# Reading a nanobody interface, one swap at a time

Let's begin with the surface our nanobody covers. It is mostly helical, with some loop near the start of the chain, and it belongs to an HTH luxR-type domain-containing protein from a Poribacteria bacterium. The sequence may represent just one domain of that protein.

Here is the target: MPKRVSAKQLLTACRMSFDGKSNREIANALDFSETTVSNWRKLDIWQEFEAELIDAYKQKVLNLESVTPS

And here is the starting nanobody: QVQLQESGGGLVQAGGSLRLTCALSERDDDLEVLGWFRQPPGKEREFVASLFWSSDITHYTDSVKGRFTISRDNAENTLYLQMNSLKTEDTAVYYCAATASVRFRDRGEIDYWGQGTQVTVSS

This is the structural model for those sequences.
């Protein structure tokens, strides 16, 4: 049976991936296998978090540029 | 140990609204997923809604989408469930729930439960 997956660790891994960390770097940081991290990326909740992070980044970029062009 | 205390249940006519409140005694950063389950008469406890505390990502069971809204107040350490357009089928004991698990829809994966608050929707 697979071990219980922590929502907080999955969120942390997703943020690390968004910041450009590899599956190996994430696995080492959180003390999991690369296979485990790869499987996490397939979860619906991972894809939802990824979409939220992308959207938040786009909003930050839009806010910085929407007030006054340099 | 976190303790969960629900309030706001009661008797309401179909089409009405109720707002449930869940007070958390403390914030445990490992308990990322907060939510609501319900137990209709004669049935098993079932998932209703959840909120991821650090991201505000929410999930709802299909039968409540568009009618129920989960939210939170970080300063008051409080979770809410706004229930609109109530139906008799929504009659149940509602439980606040907290878990560290991504399997937050599975009642067996819930780490902490409140004591429950009765919601009765009359026709």
């Amino acid at each position: 049976m697979p071990k219980r997956v922590s929502a907080k660790q999955l969120l942390t891994a997703c943020r690390m991936s968004f910041d450009g960390k590899s599956n190996r770097e994430i696995a080492n940081a959180l003390d999991f296998s690369e296979t485990t991290v790869s499987n996490w990326r397939k979860l619906d909740i991972w894809q939802e978090f990824e979409a939220e992070l992308i959207d938040a980044y786009k909003q930050k970029v839009l806010n910085l540029e929407s007030v006054t062009p340099s | 140990q976190v303790q969960l205390q629900e309030s706001g249940g009661g008797l309401v006519q179909a089409g009405g609204s109720l707002r449930l409140t869940c007070a958390l005694s403390e914030r445990d950063d490992d308990l990322e997923v907060l939510g609501w389950f319900r137990q209709p008469p004669g049935k098993e406890r079932e998932f209703v809604a959840s909120l991821f505390w650090s991201s505000d990502i929410t999930h709802y069971t299909d039968s409540v989408k568009g009618r129920f809204t989960i939210s939170r107040d970080n300063a008051e350490n409080t979770l809410y469930l706004q229930m609109n357009s109530l139906k008799t089928e929504d009659t149940a004991v509602y439980y606040c729930a907290a878990t560290a698990s991504v399997r937050f829809r599975d009642r067996g994966e819930i780490d902490y439960w409140g004591q429950g608050t009765q919601v009765t929707v009359s026709s």

Every structure and binding effect you will see is a model's prediction, with no experiment behind it. Residues are numbered sequentially along each chain, without an antibody numbering scheme.

On the target, the loop supplies Arg4, Val5 and Ser6, leading into a helix with Ala7, Lys8, Leu10 and Leu11. Leu43, in another loop, and the helical residues Ile45, Glu48, Phe49, Glu52 and Asp55 complete the site. A script picks the swaps, and we compare each candidate with the best so far, which I'll call the working design.

## 1. T99W

We start in CDR3 with T99W, which is expected to be a much weaker binder. The nanobody's Thr99 only grazes the target's Arg4, and with tryptophan there the model cannot place the nanobody reliably. A large ring system may crowd the base of the loop. We stay with the starting design.

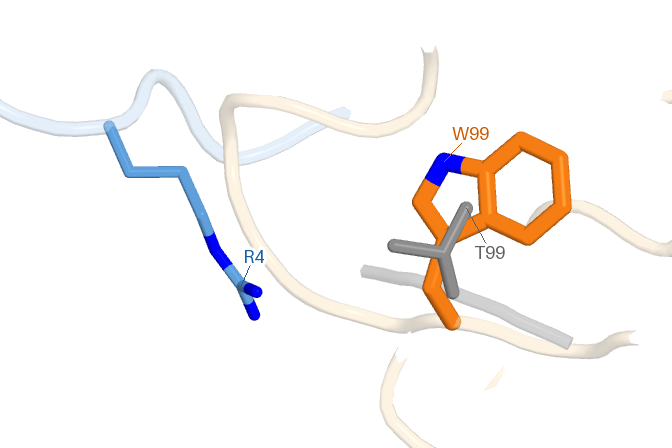
T99W is overlaid on the earlier pose near target Arg4, with the old side chain gray, the new one orange and the target's residues blue. Here and below, any dashes link polar atoms that lie close in one sampled model; the text follows the consensus of the predictions, so the two can differ.

## 2. S101Y

With S101Y, we expect a weaker binder. The nanobody's Ser101 rests against target Arg4, between residues that hydrogen-bond to the target's backbone. Tyrosine leaves the binding geometry uncertain, perhaps because its ring does not fit where the two chains run so close. Serine stays.

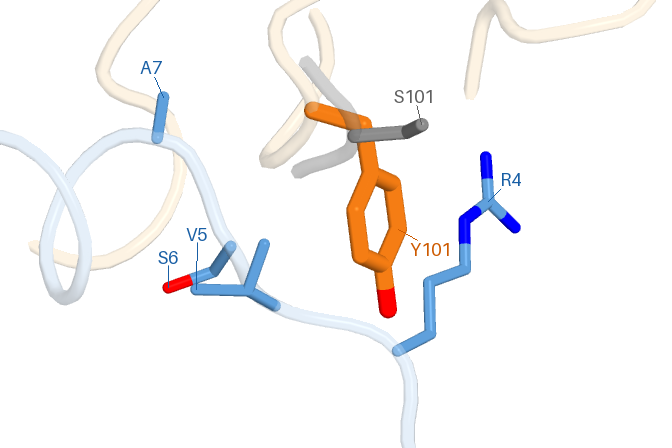
S101Y is shown with target Arg4, Val5, Ser6 and Ala7.

## 3. F52Q

Over in CDR2, F52Q is expected to give a far weaker binder. The nanobody's Phe52 lies against the target's Leu11 and Ile45, while the glutamine version has no dependable placement. A polar amide is probably a poor substitute for an aromatic ring on that greasy patch, and we keep the phenylalanine.

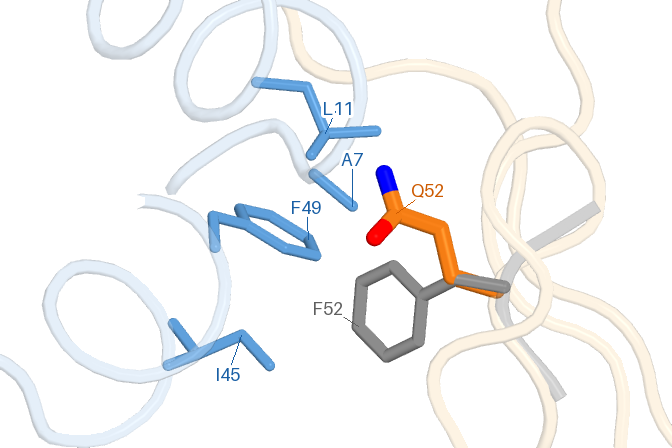
F52Q is overlaid on the earlier pose among target Ala7, Leu11, Ile45 and Phe49.

## 4. E109T

Back in CDR3, E109T is expected to be a much weaker binder. The nanobody's Glu109 sits against target Arg4; with threonine, the model loses confidence in the complex. The swap removes both length and negative charge beside an arginine, and either could matter. The working design is unchanged.

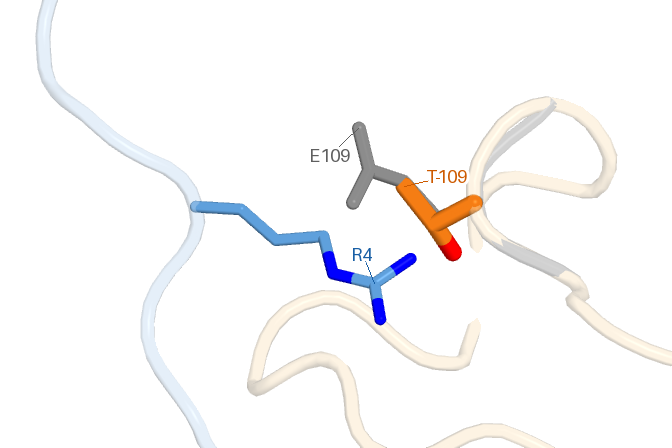
E109T is overlaid on the earlier pose beside target Arg4.

## 5. A100W

For A100W, the expectation is a far weaker binder. The nanobody's Ala100 makes a main-chain hydrogen bond with the backbone of target Ala7, and the tryptophan candidate finds no convincing arrangement. Any side chain has a backbone behind it, of course, but a bulky one may stop that backbone from getting close enough. We retain alanine.

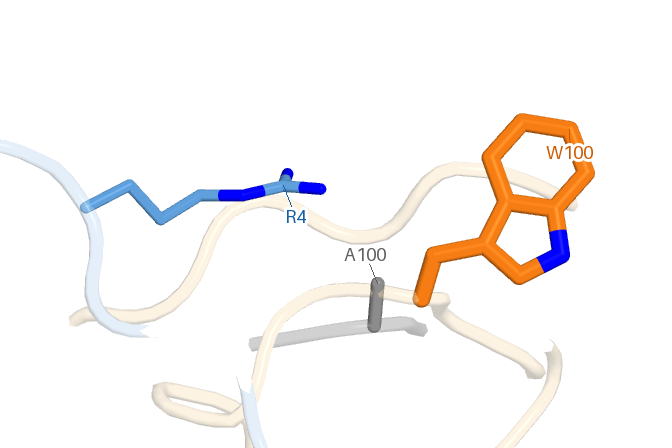
A100W is overlaid on the earlier pose, with target Arg4 drawn.

## 6. E109K

E109K is expected to be a much weaker binder than the working design. Where the nanobody's glutamate leans on target Arg4, we now have a positive lysine, and no trustworthy complex emerges. Repulsion is plausible, although neutral threonine also fares badly, so losing the glutamate may be enough. Glu109 remains.

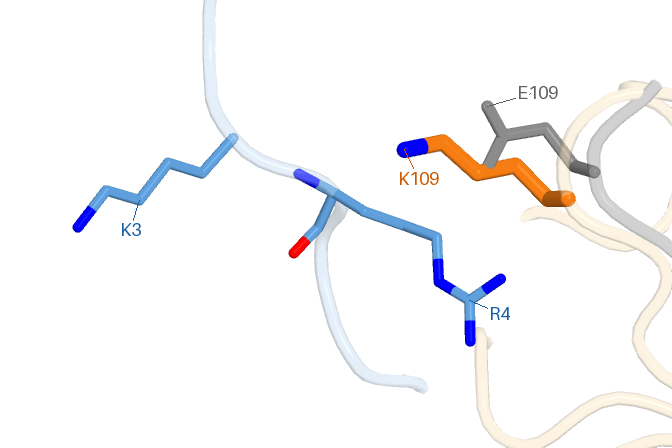
E109K is overlaid on the earlier pose near target Lys3 and Arg4.

## 7. V102T

The V102T candidate is expected to be a far weaker binder. The nanobody's Val102 hydrogen-bonds backbone to backbone with target Val5 and nestles against Val5, Ala7 and Leu10. Threonine has almost the same shape, yet the model cannot settle on how it binds. The likely cost is a hydroxyl in place of a methyl among nonpolar neighbors. We set it aside.

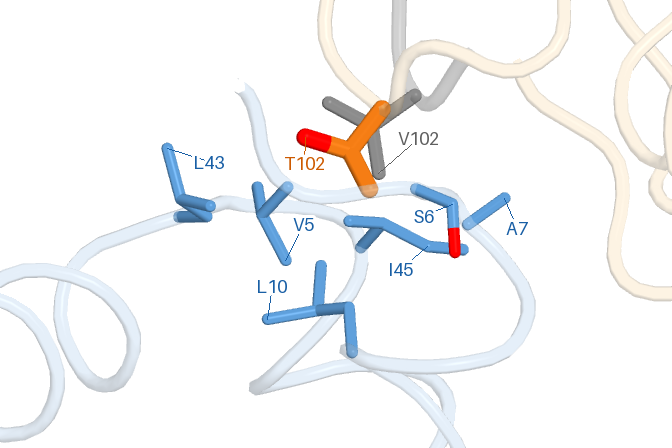
V102T is shown with target Val5, Ala7, Leu10, Leu43 and Ile45.

## 8. E32K

In CDR1, E32K is expected to make a much weaker binder. The nanobody's Glu32 touches target Ala7 and Leu11, and with lysine the docking becomes unreliable. Those nonpolar contacts don't explain why, though the new positive charge might sit badly near the target's Lys8. We keep glutamate.

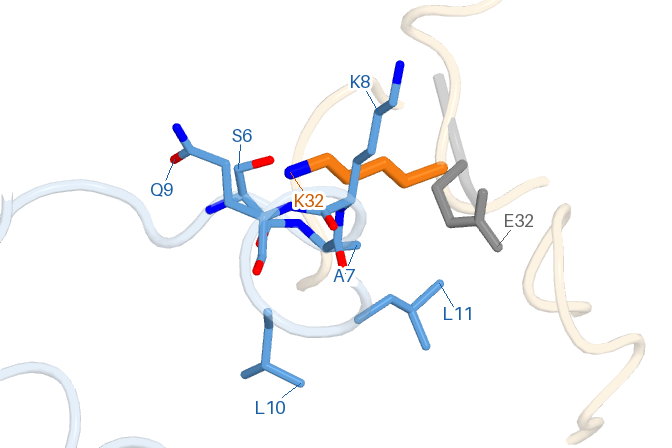
E32K is overlaid on the earlier pose by target Ala7, Lys8 and Leu11.

## 9. V102I

Now V102I, which is expected to be a stronger binder. The nanobody's isoleucine keeps valine's backbone bond to target Val5 and its contacts with Val5, Ala7 and Leu10. The extra carbon presumably fills this hydrophobic spot better, consistent with the poor showing of threonine.

CDR2 shifts too. The nanobody's Ile57 leaves target Glu52, while its Asp56 gains a backbone hydrogen bond to that glutamate, bringing like charges together. V102I becomes the working design.

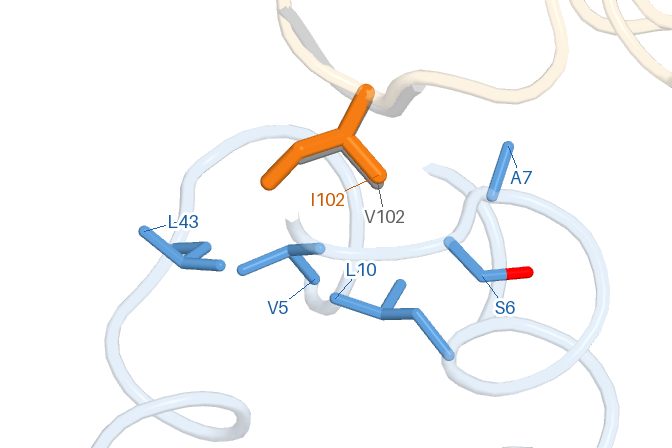
V102I is shown with target Val5, Ser6, Ala7, Leu10 and Leu43.

## 10. I57V

We expect I57V, in CDR2, to be a weaker binder. The nanobody's Ile57 reaches target Ile45 and Phe49, whereas valine touches Phe49 and Glu52.

Around it, the nanobody loses the contacts of Phe52 with target Leu11 and Ser55 with Phe49, along with the bond from Asp56 to Glu52. Its Glu32, Phe52 and Ile102 pick up target Lys8, Phe49 and Ile45, respectively, but apparently that does not compensate. The longer side chain may seat CDR2 better, and Ile57 stays.

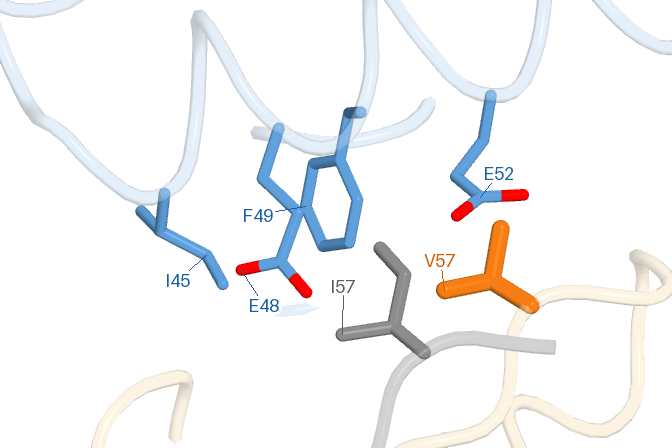
I57V is shown with target Ile45, Glu48, Phe49 and Glu52.

## 11. T99A

T99A is expected to be a far weaker binder. The nanobody's Thr99 still just brushes target Arg4, yet alanine leaves the complex without a reliable geometry. So crowding cannot be the whole story at this position. With both a larger and a smaller residue doing badly, I suspect threonine helps shape CDR3, and it stays in place.

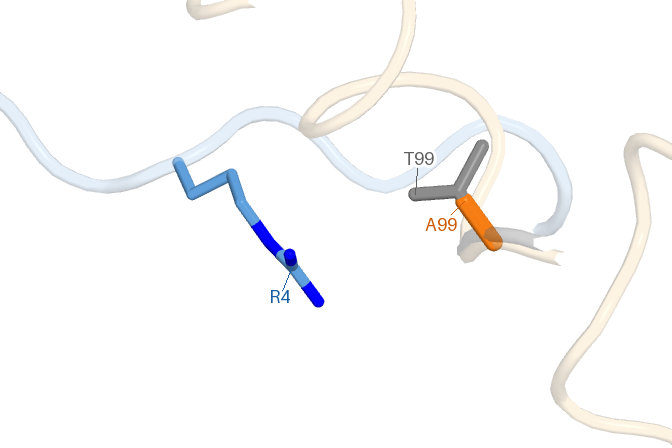
T99A is overlaid on the earlier pose near target Arg4.

## 12. D56R

With D56R in CDR2, we have a candidate expected to be a stronger binder. The nanobody's Asp56 holds a negative charge close to target Glu52. Arginine preserves the backbone hydrogen bond, lies along Glu52 and forms a salt bridge with target Asp55. Trading repulsion for attraction at this acidic edge is the natural explanation.

Elsewhere, the nanobody's Ile57 exchanges target Ile45 for Glu48, its Phe104 reaches Ile45, and its Glu32 meets Lys8. The working design now carries V102I and D56R.

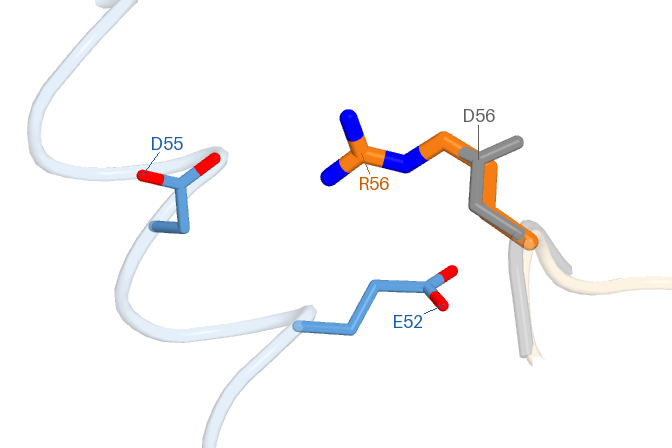
D56R is shown with target Glu52 and Asp55.

## 13. R107P

R107P, in CDR3, is expected to be about as strong a binder as the working design. Neither arginine nor proline makes a lasting contact with the target, which may be why so drastic a change is tolerated. The nanobody's Phe52 does slip off target Leu11, with no evident net cost. Seeing no gain, we keep Arg107.

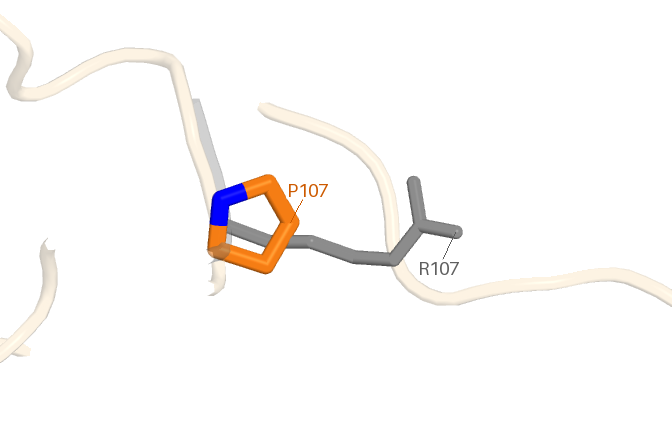
R107P is shown with no target residue near enough to draw.

## 14. R56G

For R56G, we expect a much weaker binder. Glycine gives up everything the nanobody's arginine does at target Glu52 and Asp55, including the backbone hydrogen bond that even aspartate makes. Its flexibility may therefore loosen the loop, on top of the lost charge.

The nanobody's Glu32, Phe52 and Phe104 also let go of target Lys8, Leu11 and Ile45, respectively. A new backbone hydrogen bond between its Glu109 and target Arg4 seems too little to offset this. Arg56 stays.

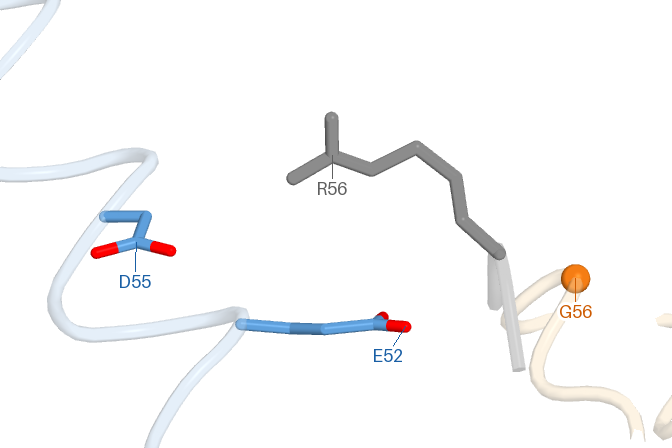
R56G is shown with target Glu52 and Asp55.

## 15. E109D

The conservative swap E109D is expected to yield a far weaker binder. In the working design, the nanobody's Glu109 only skims target Arg4, yet with aspartate the model has no firm placement. Negative charge alone is evidently not enough. Taking threonine, lysine and aspartate together, glutamate's particular reach and charge may both matter, possibly within the loop itself. We keep it.

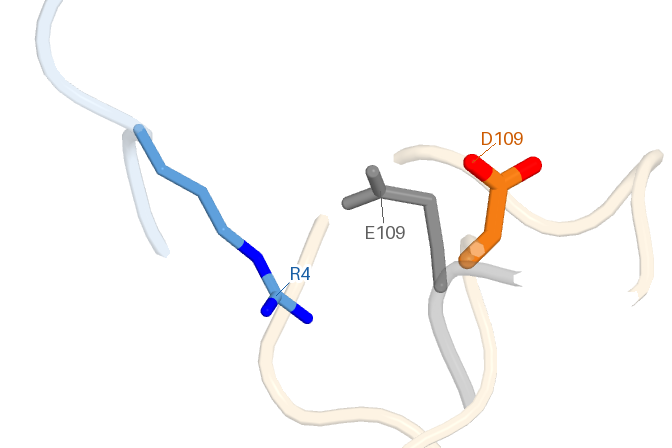
E109D is shown beside target Arg4.

## 16. D111K

D111K is expected to be a much weaker binder. The nanobody's Asp111, in CDR3, forms a salt bridge with target Arg4, and the lysine candidate cannot be positioned with confidence. The swap presumably turns an anchoring attraction into repulsion. Asp111 remains in the working design.

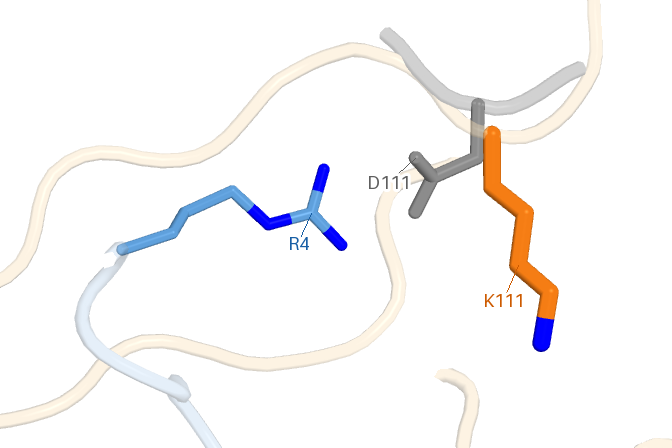
D111K is overlaid on the earlier pose beside target Arg4.

## 17. R103N

R103N, also in CDR3, is expected to be a stronger binder. Neither side chain has a persistent contact with the target, and the nanobody actually loses the contacts of Glu32 with target Lys8 and Phe104 with Ile45. The contacts don't explain this gain. Asparagine might suit the loop's shape, or less positive charge might help near the target's basic residues, but those are guesses. R103N joins V102I and D56R in the working design.

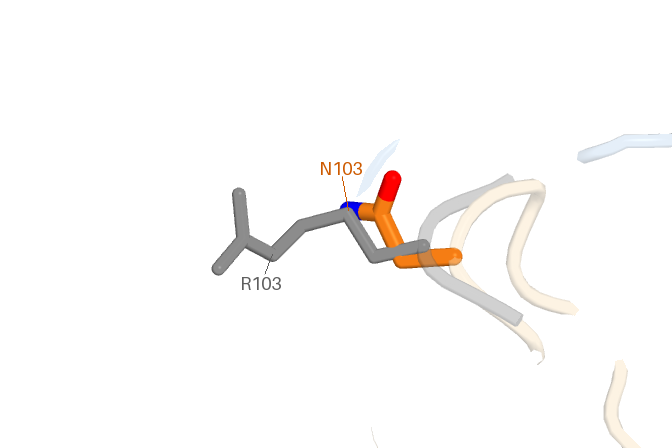
R103N is shown with no target residue within drawing range.

## 18. I102L

With I102L, the expectation is a weaker binder. Leucine keeps the nanobody's backbone bond to target Val5 and its contacts with Val5 and Ala7, and it adds Ile45. Meanwhile, the nanobody's Phe52 loses target Ala7. These side chains are isomers, so shape is the likely issue: isoleucine branches next to the backbone, which may suit this stretch better. Ile102 stays.

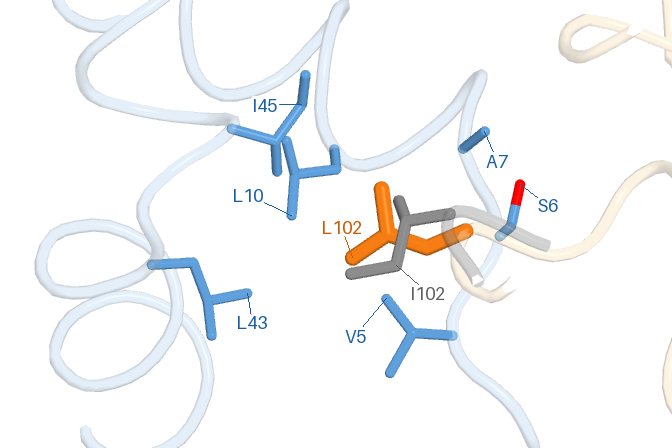
I102L is shown with target Val5, Ala7, Leu10, Leu43 and Ile45.

## 19. E32F

E32F is expected to be a far weaker binder. The nanobody's Glu32 lies against target Ala7 and Leu11, which might seem inviting for phenylalanine, but the model finds no credible complex. Lysine does badly here too, so the glutamate may supply useful charge near target Lys8 or help organize the nanobody's loops. We leave it in place.

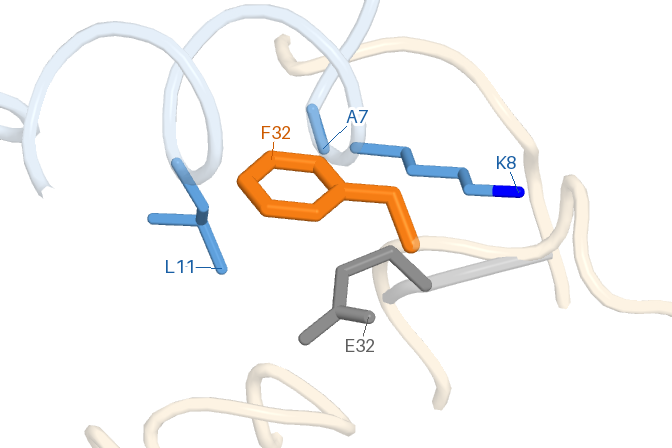
E32F is overlaid on the earlier pose by target Ala7, Lys8 and Leu11.

## What this target wants

The best design overall is candidate 17, carrying D56R, V102I and R103N. It has a confidently modelled interface and is expected to be a far stronger binder than the starting nanobody.

Here is its sequence: QVQLQESGGGLVQAGGSLRLTCALSERDDDLEVLGWFRQPPGKEREFVASLFWSSRITHYTDSVKGRFTISRDNAENTLYLQMNSLKTEDTAVYYCAATASINFRDRGEIDYWGQGTQVTVSS

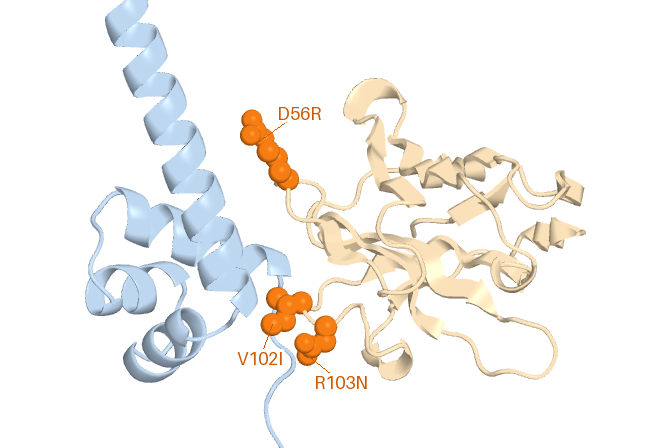
The whole final complex shows the target in pale blue, the nanobody in pale orange and the side chains that differ from the start as orange spheres.

Along the target's early loop and helix, the predictions favor a close-fitting CDR3. The nanobody's Ala100 and Ile102 pair with the backbones of target Ala7 and Val5. Small side chains suit positions 100 and 101, and isoleucine is the best of those tried at 102. Around target Arg4, keep the nanobody's Asp111 for its salt bridge and Glu109 for its contact and backbone bond.

On the hydrophobic patch, the predictions favor the nanobody's aromatic Phe52 against target Ala7, Leu11 and Ile45, and its Ile57 against Phe49. At the acidic edge, they favor Arg56 beside target Glu52, although its salt bridge to Asp55 is not a steady feature of the final model. The nanobody's Asp30 pairs with target Lys8 and its His59 hydrogen-bonds to Glu48, but neither is tested by a swap.

The predictions also favor the nanobody's Glu32, Thr99 and Asn103, for reasons their contacts leave unclear. They argue against bulky rings at positions 99 to 101, polar replacements at 52 and 102, glycine at 56, and lysine facing the target's Arg4 or Lys8.